User: The target is UPF0235 protein ENI37_04780, from Chloroflexota.

Target sequence: MKGLRVTEAEDGCTFGVHVVPRSRRDTVVGLYGEALKVRLAAPPVEGKANRALRVFLAGRLGVTVGAVEIISGHASRHKIVHVTGVQTAQVHALLSDEHR

Starting binder: DRYRRALDYFERSGSRELFQEWKDANARRVDELVRTDPEARRLQREYIRGYARGDTEAVRRTMRALLRALYR

Predicted complex (target, then binder):
């Protein structure tokens, strides 16, 4: 069964994120391929959408914003994100929030 | 020039949060380098691989190399 692809390292997890900016609110909407699909209210202005994504994920995962790093795709909707201090199960749980 | 000053600033301050904020503000320049320079693409892949392994030293080394490549 295909789902969110999470690579677990010693210090955290790396996974793909597909961002849809200019949305009504920040929310997980499901999958885009093997990546997490996230809507952000922030405009697609360089820096604002990226910070909004980091803040959103940090809040949902219970970590600091500094623990969330965009490591690829800084100006792209298709990003790779690393989060320090989380396990694979915590990242997969982000998909459950879309059904609440 | 700008990337070199930023790298020096963040390494002296020790603040990863400030470095991440700087990268977010300069995202187009970073992504354009990766898109147009084969060496930068290779370094970006190694950077991502360093995170996947938890290899902090490889991450720092490739980050510095990417910033210097932008400066070249």
């Amino acid at each position: 069964m295909k789902g969110l692809r999470v690579t677990e390292a010693e210090d955290g997890c790396t996974f793909g994120v597909h961002v849809v900016p200019r949305s009504r609110r920040d929310t997980v909407v499901g999958l885009y391929g093997e990546a997490l699909k996230v809507r952000l209210a922030a405009p697609p202005v360089e820096g604002k959408a990226n910070r909004a994504l980091r803040v959103f994920l940090a809040g949902r995962l219970g970590v600091t914003v500094g623990a969330v790093e965009i490591i690829s795709g800084h100006a792209s909707r298709h990003k790779i994100v690393h989060v320090t201090g989380v396990q694979t199960a915590q990242v997969h749980a982000l998909l459950s929030d879309e059904h609440r | 020039d700008r990337y070199r000053r930023a790298l020096d600033y963040f390494e002296r301050s020790g603040s990863r949060e400030l470095f991440q904020e700087w990268k977010d503000a300069n995202a187009r320049r970073v992504d354009e380098l990766v898109r147009t320079d084969p060496e930068a693409r290779r370094l970006q892949r190694e950077y991502i691989r360093g995170y996947a392994r938890g290899d902090t030293e490889a991450v720092r080394r490739t980050m510095r190399a990417l910033l210097r490549a932008l400066y070249r």

Every structure and binding outcome here comes from computation, with nothing measured.

What happens when the binder takes Glu17Ile, Gln44Phe and Tyr51Ala together?

Advisor: Predicted affinity is lower. The mutant trades polar side chains for hydrophobic ones in helices 2 and 3 and removes a ring from helix 3. Neither it nor the starting binder docks reliably, so contacts can't explain the drop. The start remains the working design.

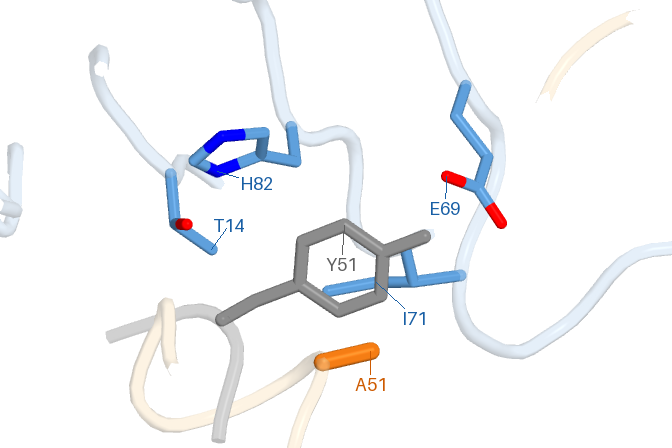
Tyr51Ala, with the old side chain gray, the new one orange, and target Thr14, Glu69, Ile71 and His82 blue. In every panel, a dashed line is a polar contact in that particular model; the discussion ignores those that don't recur across predictions.

User: What about Asp31Thr?

Advisor: This is a poorer predicted binder. Threonine removes a negative charge from helix 2, but the placement on the target stays uncertain, so I can't point to a lost partner.

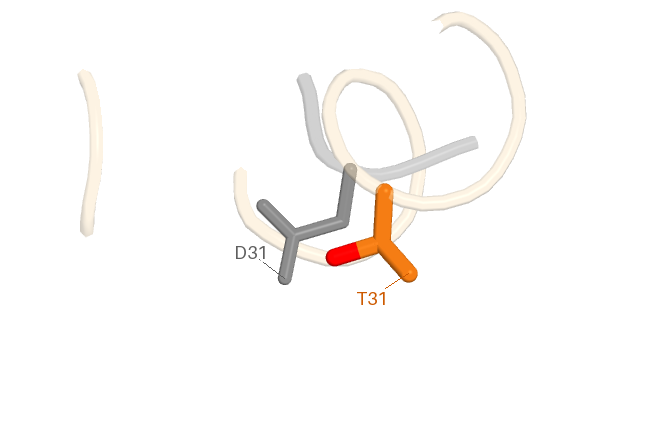
Asp31Thr in overlay, with no target residue nearby.

User: And Ala27Ile?

Advisor: Predicted affinity is essentially unchanged. A larger, branched side chain in helix 2 doesn't settle the docking, and the working design keeps its alanine.

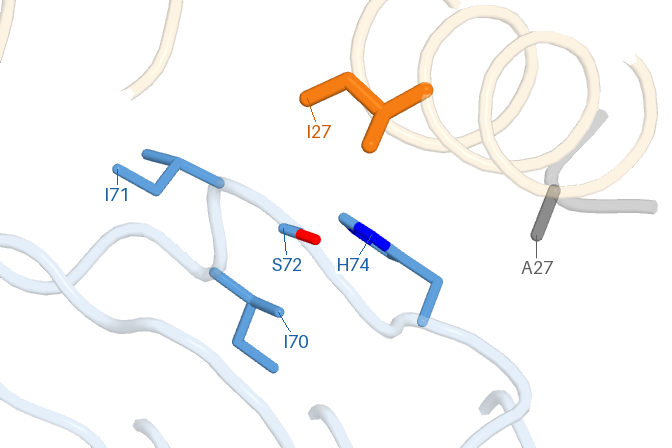
Ala27Ile in overlay, beside target Ile70, Ile71, Ser72 and His74.

User: How does Asp31Leu fare?

Advisor: It has lower predicted affinity, again without a dependable pose. Both threonine and leucine fall short of aspartate, which hints that the carboxylate is useful here.

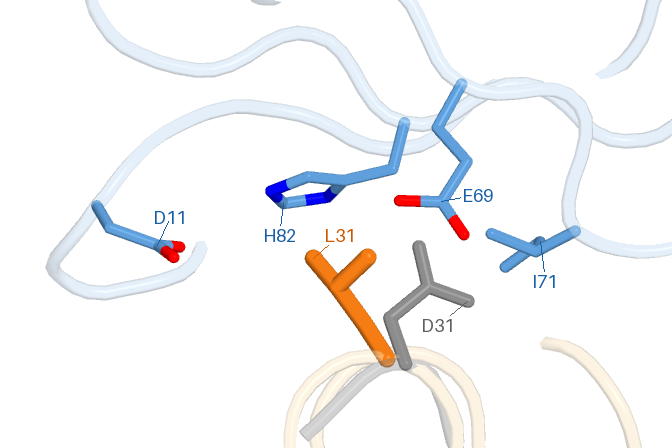
Asp31Leu in overlay, near target Asp11, Glu69, Ile71 and His82.

User: What comes of Lys23Glu, Arg28Leu and Tyr51Ser?

Advisor: They make a poorer predicted binder. Helix 2 becomes more negative and helix 3 loses a ring, but the binding mode is unresolved and no single mutation can be blamed.

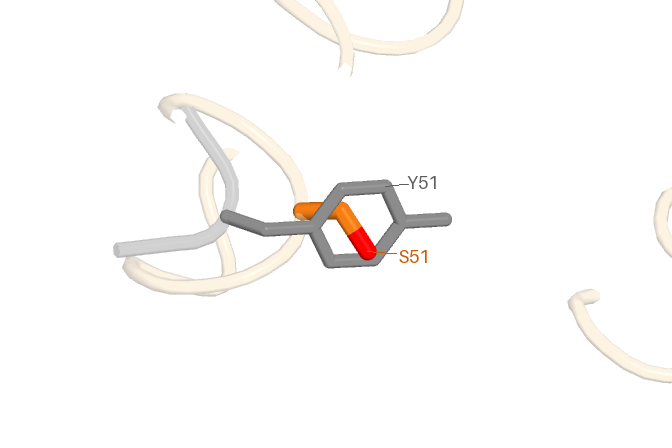
Tyr51Ser in overlay, with no target residue in range.

User: Suppose the mutations are Asp24Phe, Ala25Glu and Tyr51Phe.

Advisor: Predicted affinity falls below the working design's. An acid moves one step along helix 2, a ring takes its place, and binder position 51 loses its hydroxyl. No trustworthy complex emerges to show which matters.

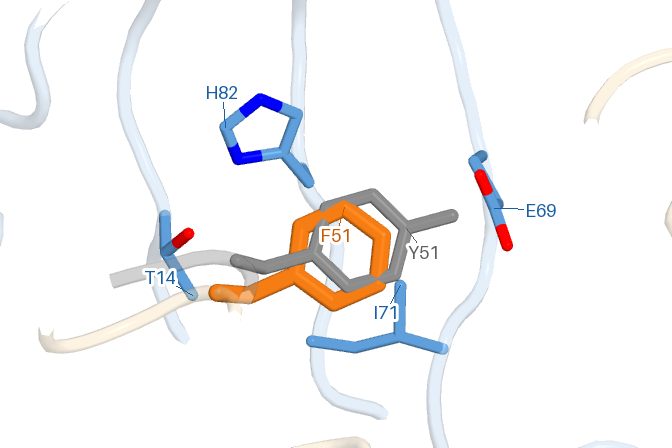
Tyr51Phe with target Thr14, Glu69, Ile71 and His82.

User: What does Tyr47Leu do?

Advisor: The mutant is a poorer predicted binder. Leucine lacks the ring and hydroxyl of this helix 3 tyrosine, though the docking is too uncertain to say what either was doing.

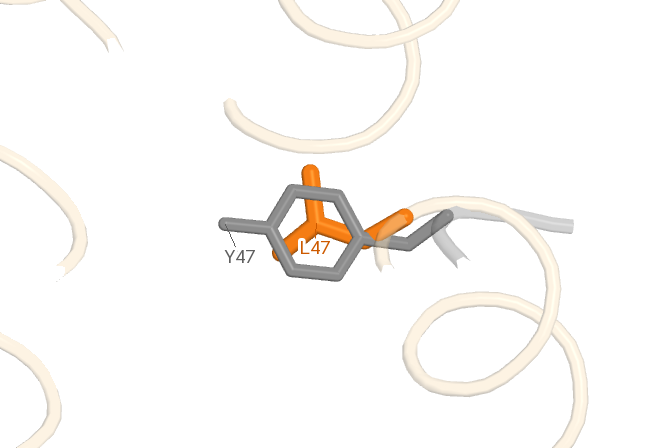
Tyr47Leu in overlay, without nearby target residues.

User: And next door, Ile48Phe?

Advisor: Predicted affinity is lower. Phenylalanine is bulkier and flatter than isoleucine, but there are no reliable contacts to compare. The working design is still the starting sequence.

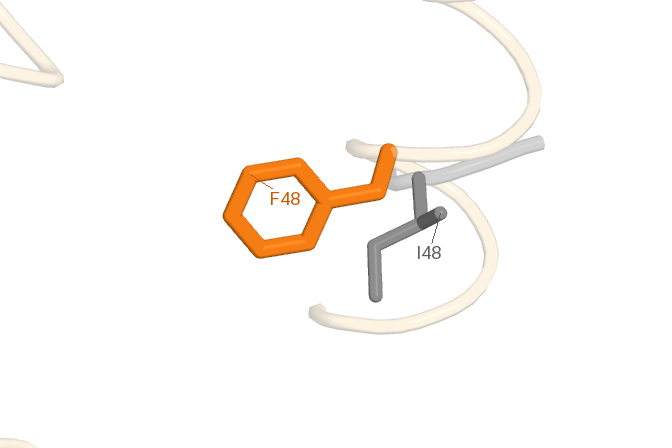
Ile48Phe in overlay, with no target residue close by.

User: How about the binder's Leu70Phe?

Advisor: This is a better predicted binder, and it becomes the working design. The complex now has a defined pose, with helices 2 and 3 against the target. The new phenylalanine, in helix 4, makes no lasting contact with the target, so any effect is presumably indirect, perhaps through the packing of the binder's own helices.

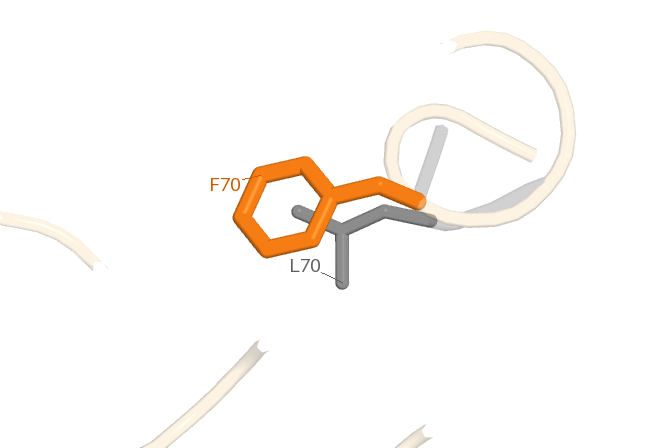
Leu70Phe, with no target residue near enough to draw.

User: Building on that, what does Ala52Trp do?

Advisor: Predicted affinity is much lower. The binder's Ala52, in helix 3, only grazes target Thr7, Glu8, Ala9 and Thr14. With tryptophan the pose becomes unreliable, which suggests there is too little room for so large a ring.

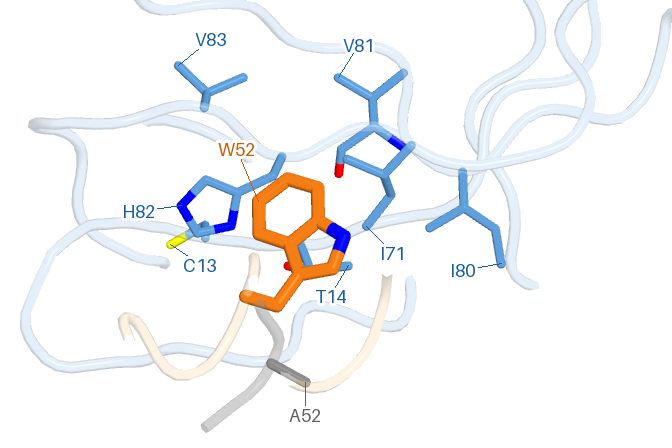
Ala52Trp in overlay, among target residues including Thr14, Ile71, Ile80 and His82.

User: What about Ala27Val, Arg28Leu and Ile48Ala?

Advisor: The result is a far poorer predicted binder, with no settled pose. In the working design, binder Ala27 rests against target Glu46, His74 and Ala75, while binder Arg28 just brushes Glu46 and Ala75. Binder Ile48 packs against target Ile71, Ser72 and Ile80. Valine could crowd the first site and alanine could leave a gap at the last, but the effects can't be separated.

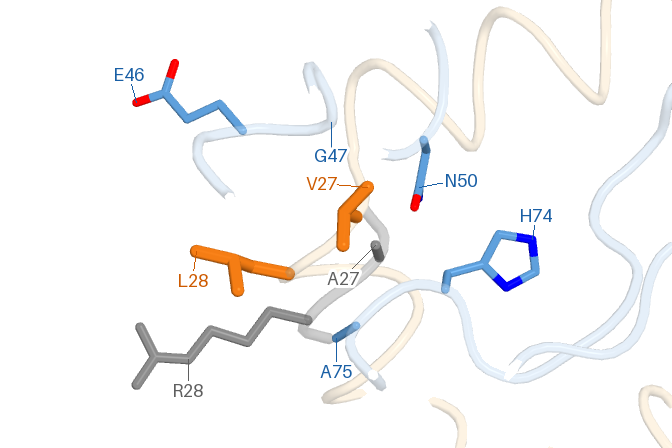
Ala27Val and Arg28Leu near target Glu46, Asn50, His74 and Ala75.

User: And Tyr51Gln alone?

Advisor: Predicted affinity is sharply lower, and the docking loses its definition. The binder's Tyr51 hydrogen-bonds to target Glu69 and lies against Glu69, Ile71 and His82 on the target's strands. Glutamine can also donate a hydrogen bond, but probably can't replace the reach and broad surface of the tyrosine.

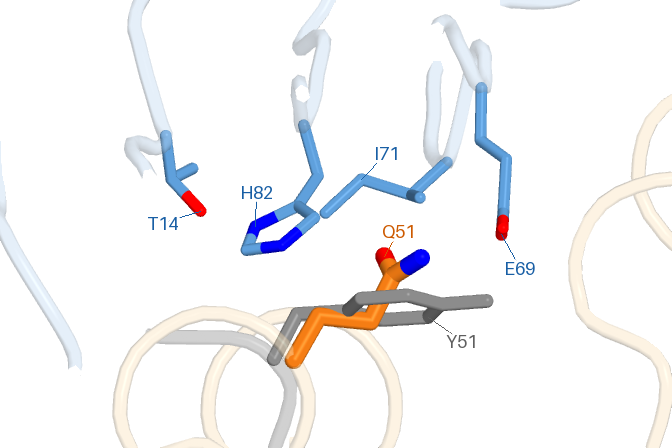
Tyr51Gln in overlay, facing target Thr14, Glu69, Ile71 and His82.

User: How do Glu17Asp, Gln20Phe and Ile48Leu work together?

Advisor: They give a much poorer predicted binder that no longer docks reliably. Beforehand, binder Glu17 lightly touches target Arg54, Val65 and Gly66, and binder Gln20 leans on Arg54 and hydrogen-bonds to the backbone of target Ile70. Phenylalanine's side chain can't make that bond, a plausible cause. However, the shorter acid or the altered fit of binder residue 48 against target Ile71 and Ile80 may also contribute.

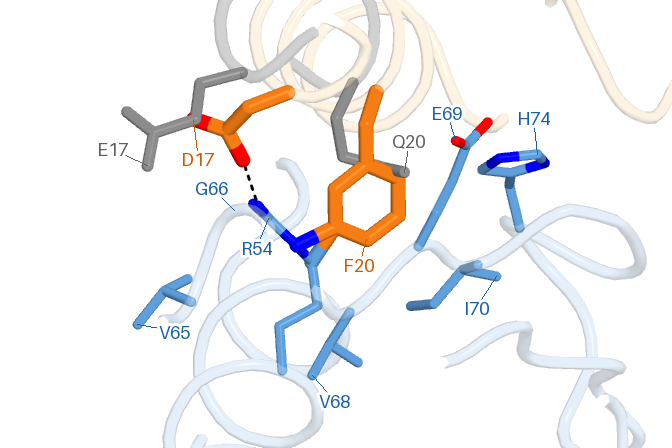
Gln20Phe and Glu17Asp near target Arg54, Val65, Gly66, Glu69 and Ile70.

User: What happens with Tyr9Arg, Val34Leu and Thr62Ser?

Advisor: Predicted affinity is higher, and all three join the working design. Binder positions 9 and 62, in helices 1 and 4, have no persistent target contact before or after. Leucine at 34, in helix 2, just reaches target Ile71 and His74, which valine did not.

The pose also shifts. Binder Arg16 gains a hydrogen bond to the backbone of target Gly66, and binder Lys23 a salt bridge to target Glu69. Binder Gln20 switches its bond from the target's Ile70 backbone to Glu69. Packing is lost between binder Ala27 and target Glu46, and between binder Asp31 and target Ala75. The new polar pairings may explain the gain, though no one mutation can be credited.

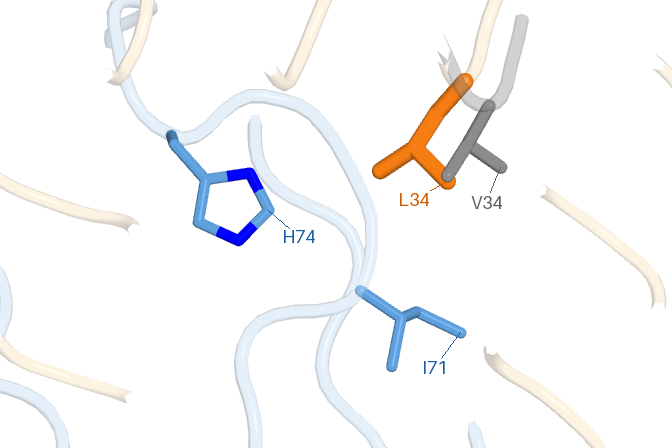
Val34Leu in overlay, beside target Ile71 and His74.

User: What about Arg16Leu, Gln20Leu and Asp31Glu?

Advisor: This mutant is a far poorer predicted binder, and its placement is uncertain. Binder Arg16 normally bonds to the target's Gly66 backbone and forms a salt bridge with Glu69, while binder Gln20 bonds to Glu69 and packs against target Arg54. Leucines can't supply those polar links. Binder Asp31 hydrogen-bonds to the backbone of the target's Gly73, His74 and Ala75 loop and to the His74 side chain, an arrangement the longer glutamate may overshoot. Any of these could be responsible.

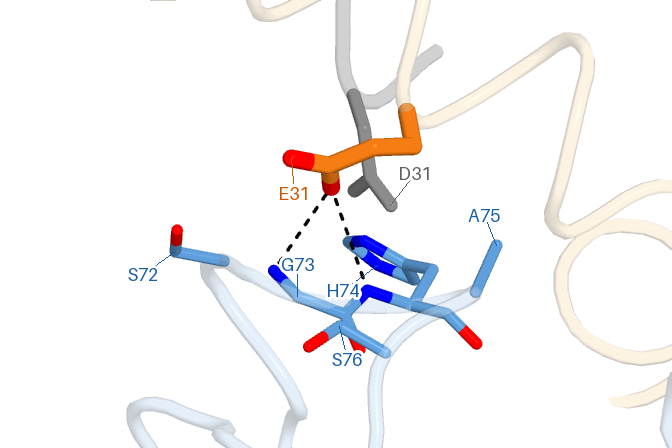
Asp31Glu at the target loop containing Gly73, His74 and Ala75.

User: And Glu17Lys?

Advisor: Predicted affinity is far lower, and the defined pose is gone. In the working design, binder Glu17 forms salt bridges with Arg51 and Arg54 on a target helix. Lysine reverses the charge, likely turning attraction into repulsion.

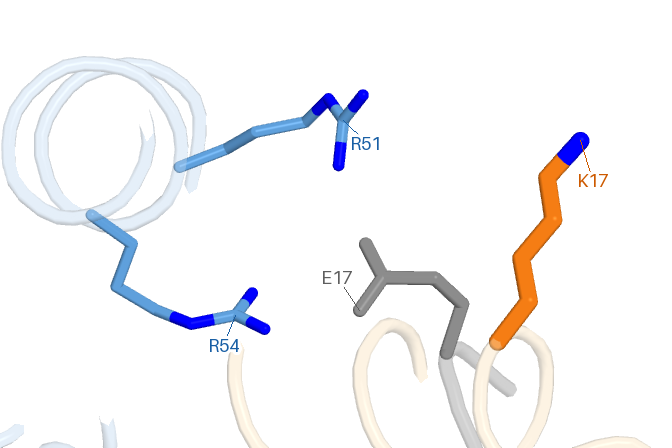
Glu17Lys in overlay, opposite target Arg51 and Arg54.

User: What does Gly14Arg do?

Advisor: It makes a better predicted binder and is carried forward. Neither residue at this loop position stays in contact with the target. Elsewhere, binder Glu17 and Gln20 gain hydrogen bonds to the target's Gly66 backbone, and binder Arg45 settles against target Glu10. Gln20 gives up its bond to target Glu69, and binder Tyr51 leaves target Gly66 and Ala67. Replacing a flexible glycine may adjust how helix 2 is presented.

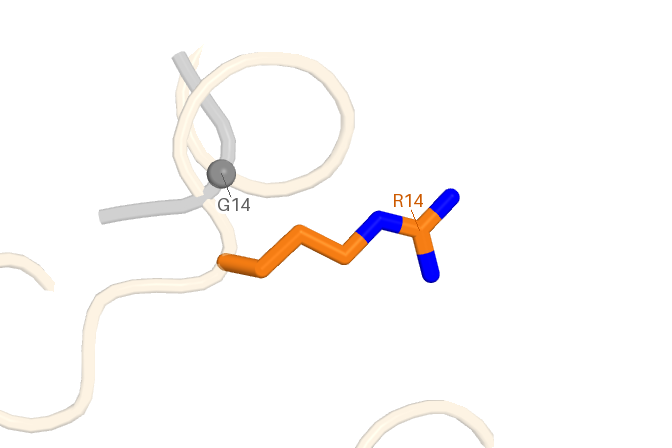
Gly14Arg, with no target residue within drawing range.

User: How does Tyr47Phe compare?

Advisor: Its predicted affinity is lower, so the tyrosine stays. Both rings pack against target Glu69. Binder Glu17 gains a salt bridge to target Arg54, binder Lys23 a bond to target His74, and binder Ile48 packing with target Glu10. But the binder's Arg16 loses its packing on target Gly66, and Glu17 and Gln20 their bonds to that backbone. The hydroxyl may suit the acidic neighbor, though it had no hydrogen bond there to lose.

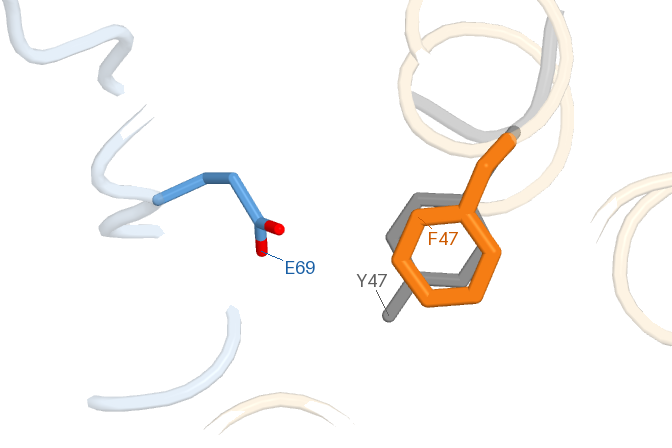
Tyr47Phe against target Glu69.

User: What about the binder's Val59Ala and Ala69Leu?

Advisor: Predicted affinity is higher, and both are kept. These helix 4 positions make no sustained target contact in either form. Yet binder Lys23 gains a hydrogen bond to target His74, and binder Tyr47 gains one to target Glu69. Repacking within the binder might account for that, but the contacts don't show how.

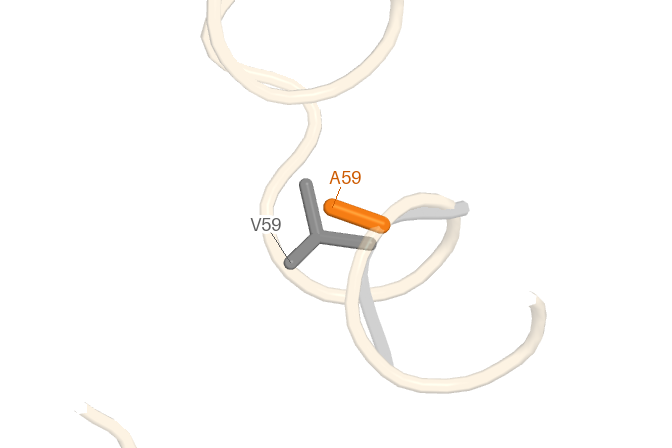
Val59Ala, with no target residue close enough to show.

User: Which design comes out best, and what does this target want?

Advisor: That last mutant is best, with far higher predicted affinity than the start and a confidently modelled interface. It carries Tyr9Arg, Gly14Arg, Val34Leu, Val59Ala, Thr62Ser, Ala69Leu and Leu70Phe.

Final binder: DRYRRALDRFERSRSRELFQEWKDANARRVDELLRTDPEARRLQREYIRGYARGDTEAARRSMRALLRLFYR

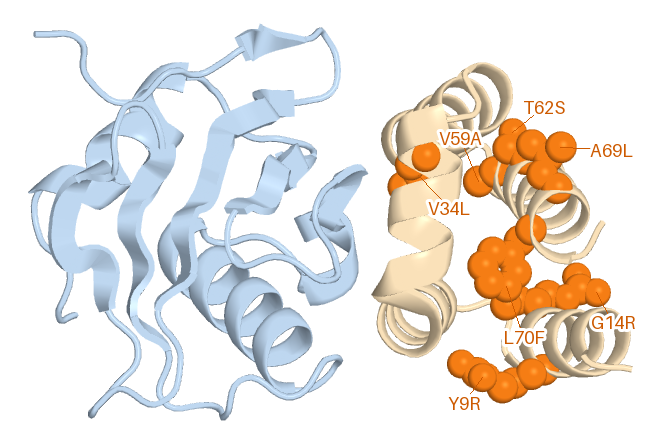
The final complex, with the target pale blue, the binder pale orange and side chains changed from the start as orange spheres.

The predictions favor a polar helix 2. The binder's Arg16 and Lys23 supply positive charge for target Glu69, and its Arg16, Gln20 and Lys23 bond to the target backbone at Gly66 or Ile70. Binder Asp24 pairs with target Asn50 and Arg54. Binder Ala27 fits against target His74 and Ala75, and the short acid at binder position 31 grips that same loop. Binder Glu17 ends up packed against target Val65, close to the basic patch it paired with earlier.

On helix 3, they favor the binder's Gln44 bonding to the target's Ile71 backbone, its Tyr47 offering a ring and hydroxyl to Glu69, and its Ile48 packing against Glu69 and His82. Binder position 52 stays small beside target Asp11. Tyrosine is also preferred at binder position 51, although it is not among the final main contacts.

They argue against positive charge at binder position 17, bulk at 52, losing either helix 3 tyrosine or the aspartate at 31 and, less certainly, making the polar face hydrophobic. The predicted gains come from mutations at the edge of the interface or away from it, with the main contacting side chains left intact.